# Binding a fibronectin type III domain protein

A phenylalanine on one of the target's helices meets side chains from both the strands and the helix of a 71-residue minibinder. The target is a fibronectin type III domain-containing protein from Chitinophagaceae bacterium OAS944. All structures and binding outcomes here are computed, with nothing measured in the lab.

Target sequence: MSRIVFPFKNSRDAEVAKAANRIISNVKGNSFFPDTSLVQELEKRTSKFQVSMNNAADGSRTLIAVRKEDRRSLIDIMVQLGFYVMQVSNGDRVKMLSSGFDLAKENGGARLLATIQSMVVTNGNPGEANILVNSVKGARAYVHQYSADPPSETTVWVSETTAHRKHTITGLKPLVTYWFRVIAIGLNGQSVISEVISRVIL

Starting binder: DSELLIEIDKKGNIQLILKEDDEEEEINLFKLDGEFYFSRTGGKVKTITKKEFKEKKKEMIKIAEEFLNED

Co-folded model of the target and the binder:
Amino acid sequence: MSRIVFPFKNSRDAEVAKAANRIISNVKGNSFFPDTSLVQELEKRTSKFQVSMNNAADGSRTLIAVRKEDRRSLIDIMVQLGFYVMQVSNGDRVKMLSSGFDLAKENGGARLLATIQSMVVTNGNPGEANILVNSVKGARAYVHQYSADPPSETTVWVSETTAHRKHTITGLKPLVTYWFRVIAIGLNGQSVISEVISRVIL
Amino acid sequence: DSELLIEIDKKGNIQLILKEDDEEEEINLFKLDGEFYFSRTGGKVKTITKKEFKEKKKEMIKIAEEFLNED
């Protein structure tokens, strides 16, 4: 799974223009990217930026300000085109490479979602369950689930989603046994499910 | 030292990673079980509507643009 990298925040103007021209040449006429509206706009803004770069060469404050605005405008359209390229590529590295965008270094094989190694459920205030799981490498979110029914094919899980591995479920009935699990959510439909832990809520 | 990474998975979930020096911020826009969610590092995951999902995508593009154009 590859990601587009935009290193431009500290790049020289010439490097930005070079990247823009490379992307134009790769995306124009590329059958993977049939919608040409963004690359046409990129062409216009690249040409404008190249002119304003030349005009600012002698240090005029006004012409430097125009160059800076044209750089900002150019970067904006490259970001928009990057989103389009990523959306159309749908995780296909060959398509992404064909766009001329820089790709992040791979992390050595698939970025597989790590397993949930530990889970702890403790009582909080009356009617509360505190859930903590290990940090799962590759997880975007954690779905904390509970049920008053023992796990089965027909169990209906109540879900509470958070970006954090720690979560408190409230509003549970005291002295009732609940079953808990956590689902860590990653990219490309990847998910991992914890073991189920039961606890009598106090 | 500064870079922006964009990832969109096969389900259309979007992640931005904003790196500046040794710090990272993750911004996520994703679907799970027919519901739509948005989160940023340090914040809670927010449930959002389908209409808000489209608006959040535009917001993420703007965040990316502003990050790359900061001094």
């Amino acid at each position: 799974m590859s990601r587009i990298v935009f290193p431009f925040k500290n790049s020289r103007d010439a490097e930005v223009a070079k990247a823009a021209n490379r992307i134009i040449s790769n995306v124009k006429g590329n059958s993977f990217f049939p919608d040409t509206s963004l690359v046409q706009e990129l062409e216009k803004r690249t040409s404008k930026f190249q002119v304003s770069m030349n005009n600012a060469a002698d240090g005029s404050r006004t012409l430097i300000a125009v160059r800076k605005e044209d750089r900002r405008s150019l970067i904006d359209i490259m970001v928009q085109l990057g989103f389009y390229v990523m959306q159309v590529s749908n995780g296909d590295r060959v398509k992404m490479l064909s766009s001329g965008f820089d790709l992040a270094k791979e992390n050595g094989g698939a970025r597989l979602l790590a397993t949930i190694q530990s889970m702890v459920v403790t009582n909080g205030n009356p009617g509360e369950a505190n859930i903590l799981v290990n940090s799962v490498k590759g997880a975007r979110a954690y779905v904390h689930q509970y049920s008053a029914d023992p796990p089965s094919e027909t169990t209906v899980w109540v879900s509470e989603t958070t970006a954090h591995r720690k979560h408190t479920i409230t509003g549970l009935k005291p002295l009732v046994t609940y079953w808990f699990r956590v689902i860590a959510i990653g990219l490309n439909g990847q998910s991992v499910i914890s073991e189920v832990i039961s606890r009598v809520i106090l | 030292d500064s870079e922006l990474l964009i990832e969109i998975d096969k389900k259309g979930n979007i992640q931005l990673i904003l790196k500046e020096d040794d710090e990272e911020e993750e911004i996520n826009l994703f679907k799970l079980d027919g519901e739509f969610y948005f989160s940023r590092t340090g914040g809670k995951v927010k449930t959002i509507t389908k209409k808000e999902f489209k608006e959040k995508k535009k917001e993420m593009i703007k965040i990316a643009e502003e990050f790359l154009n900061e001094d």

That phenylalanine is target F83. Each variant makes changes to the binder and is compared with the incumbent, the best design so far.

## The binder's sheet

Problem: Suppose someone swaps in N28F+F30Y. Is that a predicted upgrade for binding?

Solution: No, more of a wash. On the third strand, binder F28 touches target R140 as asparagine does. Position 30 goes from grazing target A141 to hydrogen-bonding with target R140's backbone, without evident benefit.

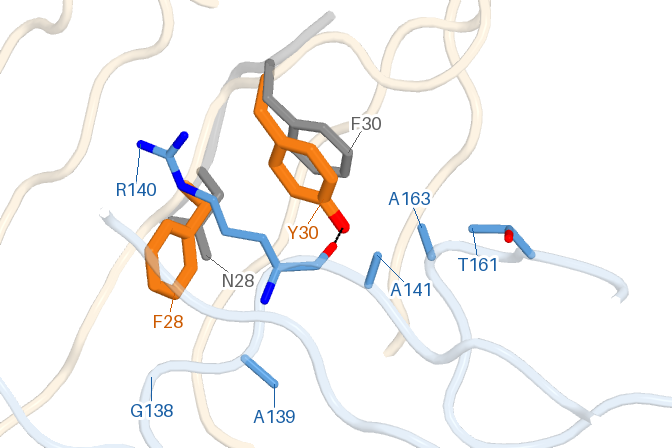
N28F+F30Y near target R140 and A141, with old side chains gray, new ones orange and target residues blue. Only one of the repeated predictions is pictured each time, with dashes for its possible hydrogen bonds; only those that persist from model to model count as bonds in the text.

Problem: Would you expect I6F+F67Y to destabilise the complex?

Solution: Yes, it is likely much less stable, with no reliable placement. Binder I6 pairs its backbone with target I4 and rests against target F6 and F83, where a ring may not fit. Helix residue F67 only brushes target K9.

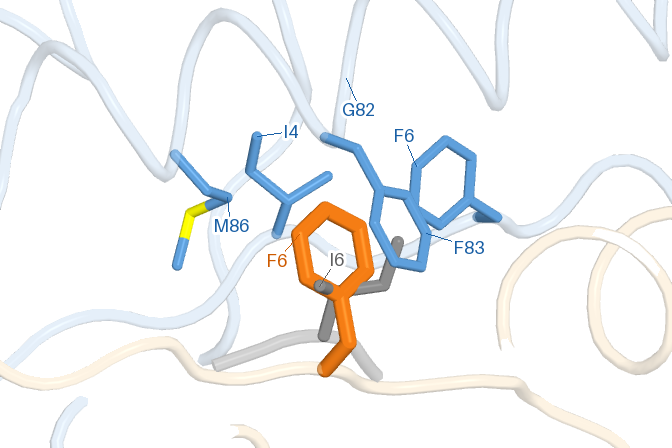
I6F near target I4, F6 and F83.

## The binder's helix and first strand

Problem: Should I expect Y37F+I61Y+E65N to boost binding?

Solution: No, expect a decline. Without its hydroxyl, binder strand residue 37 loses steady contact with target T161. On the helix, Y61 still meets target F83, while the shorter N65 hydrogen-bonds to target D76 but gives up V79 and Q80. Binder N69 also loses its bond to target D76.

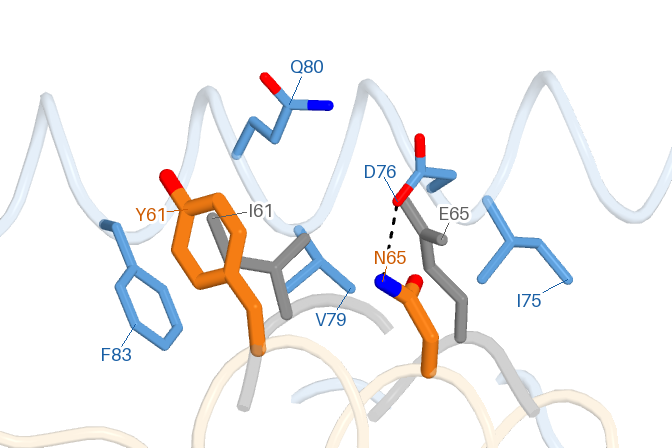
E65N+I61Y near target D76, V79, Q80 and F83.

Problem: Up, down, or flat: predicted binding after L5Y+L68T?

Solution: Flat. Binder Y5 keeps target R3 and V5 and adds A104. On the helix, the smaller T68 keeps target I75 but loses F6. Gains, including binder A64 against target F83, may offset that loss.

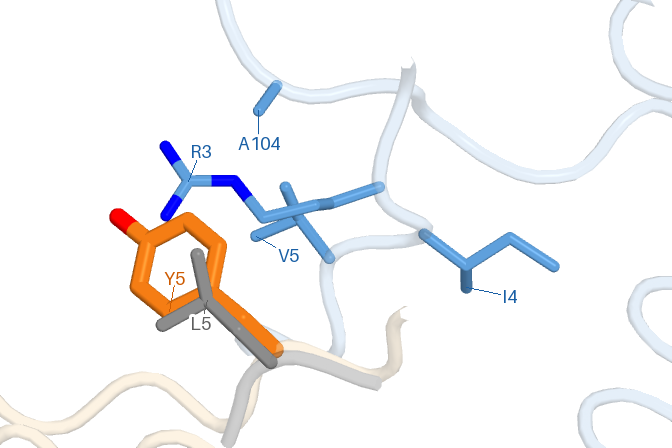
L5Y near target R3, V5 and A104.

Problem: Evaluate L5D+L16D+G43T: is the modelled binder better, worse, or equivalent?

Solution: Much worse, and its position becomes uncertain. Binder L5 lies against target R3 and V5, and second-strand L16 against target F83. Putting charges into these largely nonpolar contacts is plausibly costly. Loop residue G43 only skims target A163 and H164.

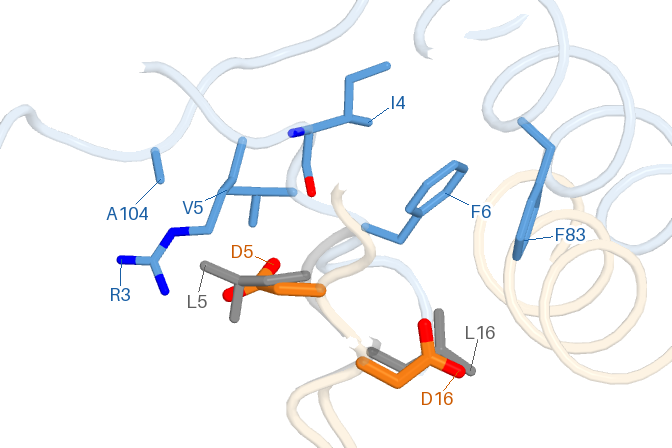
L5D+L16D laid onto the earlier design's pose, near target R3, V5 and F83.

Problem: Suppose someone swaps in I6Y+Q15E. Is that a predicted upgrade?

Solution: No, a steep downgrade, with no dependable docking. Binder Q15 touches target R140, so glutamate might seem suitable. But another aromatic ring replaces binder I6, which strengthens the suspicion of crowding beside target F6 and F83.

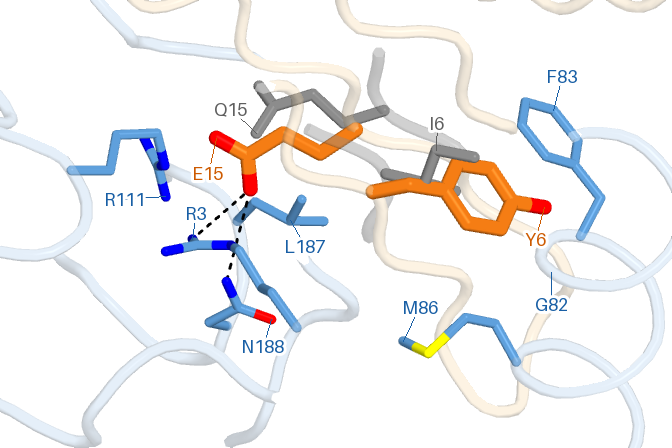
I6Y+Q15E near target R3, F83 and R111.

Problem: Would you expect T47Q+E65Q to destabilise the complex?

Solution: No, it is likely much more stable, and this variant becomes the incumbent. Binder loop position 47 has no lasting contact either way. Binder E65 puts a negative charge beside target D76, whereas neutral Q65 hydrogen-bonds to that residue's backbone and still reaches target V79, though the Q80 bond goes. Relief of repulsion is a plausible cause. The earlier N65 is neutral too, but is shorter and comes with other changes.

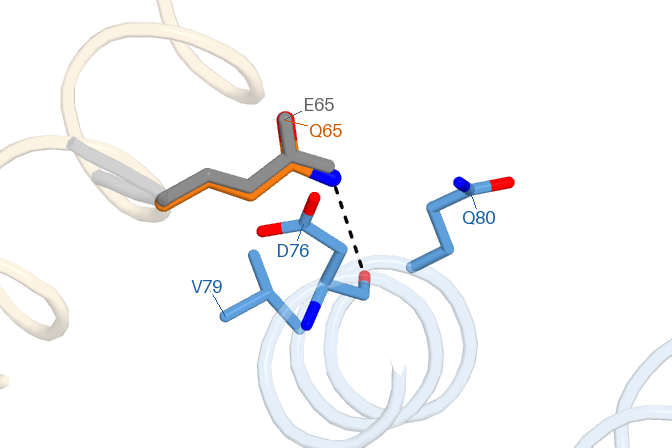
E65Q near target D76, V79 and Q80.

Problem: Should I expect I61Y+L68R to boost binding?

Solution: No, expect a sharp decline and an unresolved binding mode. Binder I61 touches target F83, and binder L68 touches target F6 and I75. Extra bulk at the first site or charge at the second could disrupt this hydrophobic face.

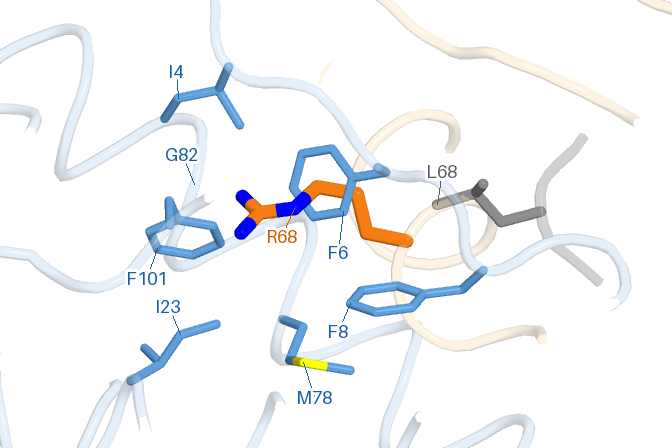
L68R laid onto the earlier design's pose, near target I4, F6 and F8.

## The loops and the strand pairing

Problem: Up, down, or flat: predicted binding after E20K+V45T?

Solution: Down. Reversing the charge at binder position 20 removes a salt bridge to target K9, a plausible cause. Binder loop residue T45 gains a hydrogen bond to target A163's backbone but loses valine's contacts with target T161 and T162.

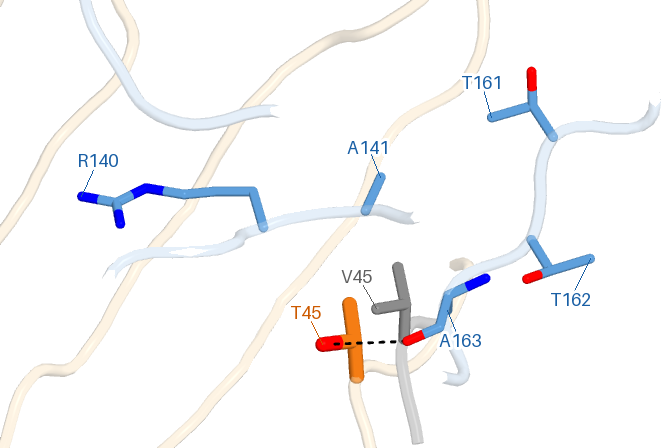
V45T near target T161, T162 and A163.

Problem: Evaluate L4I+L5I+I61A: is the modelled binder better, worse, or equivalent?

Solution: Far worse. Binder I4 keeps the backbone pairing with target F6, and binder I5 trades target V5 for A104. The small A61 still touches target F83, but binder L16 no longer does, and binder K57 loses its hydrogen bond to target Q87. Thinner coverage of that helix may contribute.

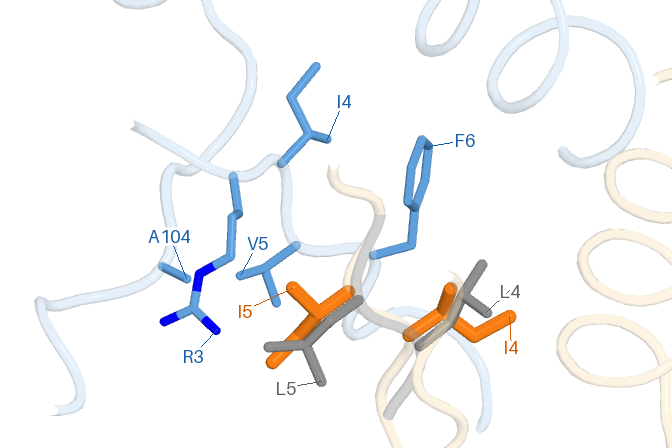
L5I+L4I near target R3, V5, F6 and A104.

Problem: Suppose someone swaps in D9L+L16R. Is that a predicted upgrade?

Solution: No, a large downgrade, leaving no trustworthy arrangement. Leucine cannot make binder D9's side-chain hydrogen bond to target N188's backbone. Arginine at 16, like aspartate earlier, replaces a hydrophobic partner of target F83 with a charge.

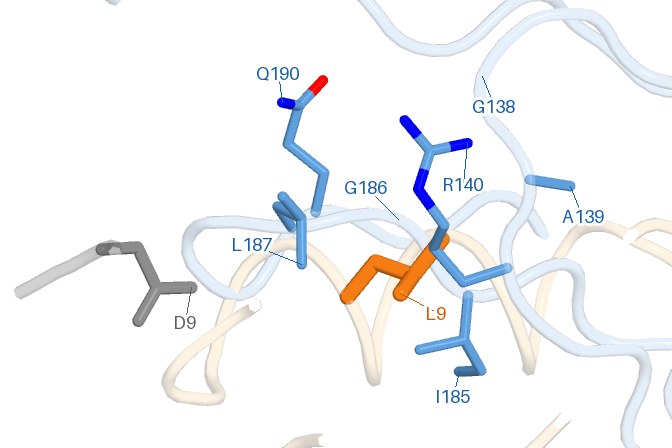
D9L laid onto the earlier design's pose, near target I185, G186 and L187.

Problem: Would you expect L4F+I61F to destabilise the complex?

Solution: Yes, probably severely, and the binder has no convincing placement. Binder L4 and I61 lie against target F6 and F83 respectively. Both replacements remain hydrophobic, so shape is the likelier difficulty.

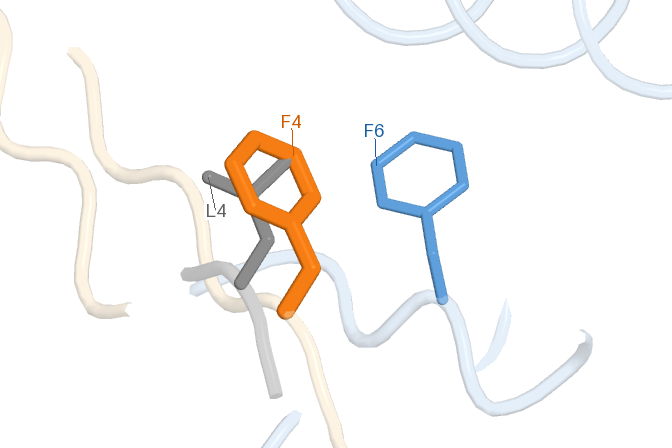
L4F beside target F6.

## The polar rim

Problem: Should I expect S2N+E7N+V45T to boost binding?

Solution: Yes, a boost is likely, making this the incumbent. Binder position 2 goes from resting on target K9 to lightly touching target residues 6 to 10, while N7 keeps target M1 and R3. Binder T45 leaves target T161 and T162 and hydrogen-bonds to the backbone of target A139 and R140. Binder E26 gains a salt bridge to target R111. No single change can take the credit.

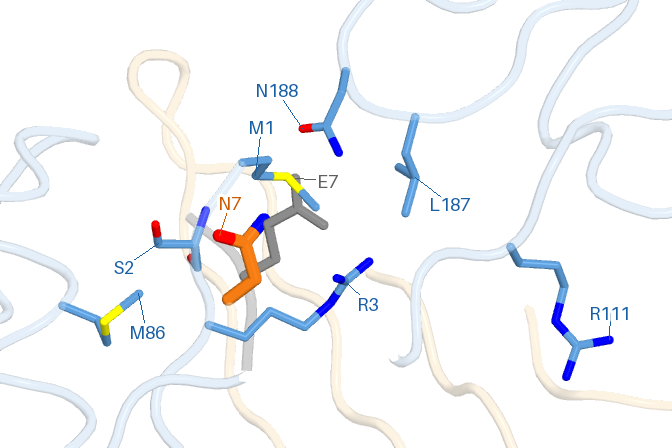
E7N near target M1, R3 and R111.

Problem: Up, down, or flat: predicted binding after T45V+E70S?

Solution: Flat, so the incumbent stays. Binder V45 retains target A163 but loses threonine's hydrogen bonds. In the binder's tail, S70 replaces a salt bridge to target K9 with a hydrogen bond and keeps the backbone bond. The changes may be neutral or may cancel.

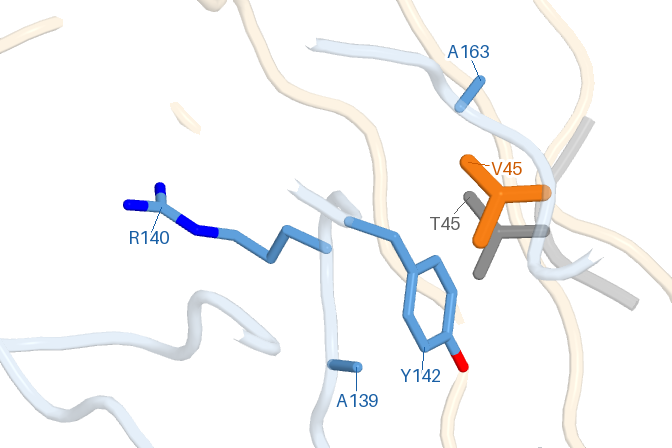
T45V near target A139, R140 and A163.

Problem: Evaluate L5I+D9L: is the modelled binder better, worse, or equivalent?

Solution: Worse. Binder I5 adds target A104 to R3 and V5. Binder D9 now only grazes target N90, whereas L9 reaches target M1, L187 and N188. Losses elsewhere may outweigh these gains: binder K10 leaves target N90, and binder T45 loses its bond to target A139.

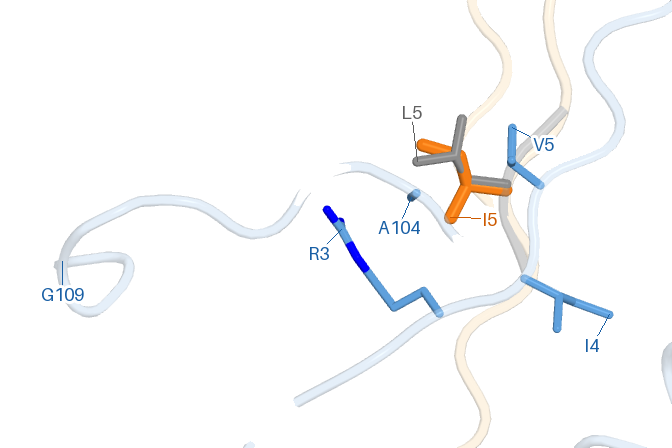
L5I near target R3, V5 and A104.

Problem: Suppose someone swaps in N28F+E70S. Is that a predicted upgrade?

Solution: Yes, an upgrade, and both changes are carried forward. Binder position 28 leaves target R140 and L187 and merely skims target G186 and N188. Binder S70 again hydrogen-bonds to target K9, and binder N2 gains backbone pairing with that lysine, perhaps securing the strand's end. Each change appears earlier in a neutral variant, so context seems to matter.

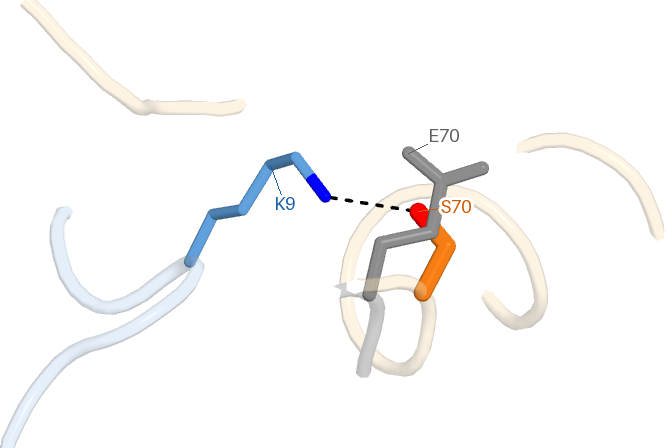
E70S beside target K9.

Problem: Would you expect E26Q+N69D to destabilise the complex?

Solution: Yes, it is likely far less stable. Binder Q26 loses glutamate's salt bridge to target R140 and its contact with target L187. At the helix end, binder D69 loses target I75 and replaces a hydrogen bond to target D76 with a like-charge encounter. Both changes plausibly weaken the electrostatic match.

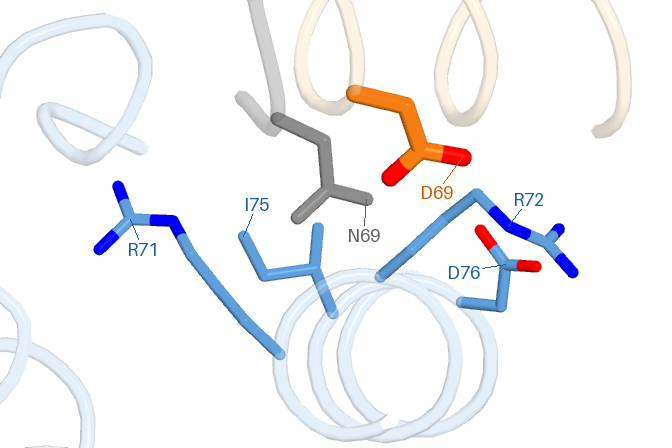
N69D near target R72, I75 and D76.

## The whole interface

The best design carries S2N+E7N+N28F+V45T+T47Q+E65Q+E70S. It is predicted to bind far better than the start, with a confidently modelled interface.

Final binder: DNELLINIDKKGNIQLILKEDDEEEEIFLFKLDGEFYFSRTGGKTKQITKKEFKEKKKEMIKIAQEFLNSD

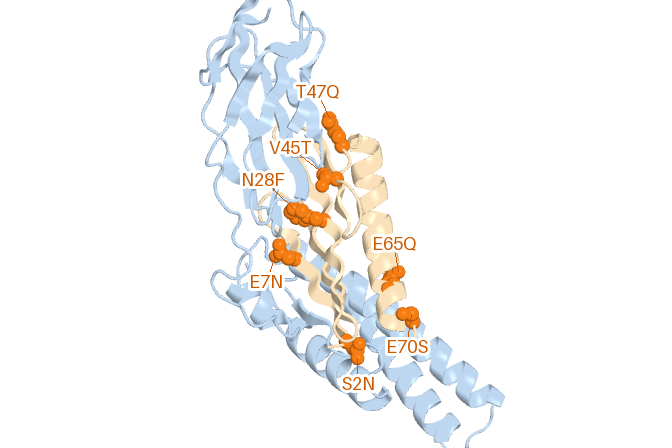
The final complex, with the target pale blue, the binder pale orange and side chains that differ from the start as orange spheres.

Because changes come in groups, preferences at single positions are inferences. The predictions favor a first strand whose backbone pairs with target I4, F6 and K9, and medium-sized aliphatic side chains around target F6 and F83: binder L4, I6, I8, I61 and L68. Avoid rings at binder positions 4, 6 and 61, alanine at 61, and charges at 5, 16 and 68.

At the rim, the predictions favor neutral amides, binder Q65 and N69, facing target D76, where acids are best avoided. They also favor keeping binder E20 and E26 opposite target K9 and R140, and binder Y37 against target T161, while a neutral serine at binder position 70 suffices to hydrogen-bond with target K9.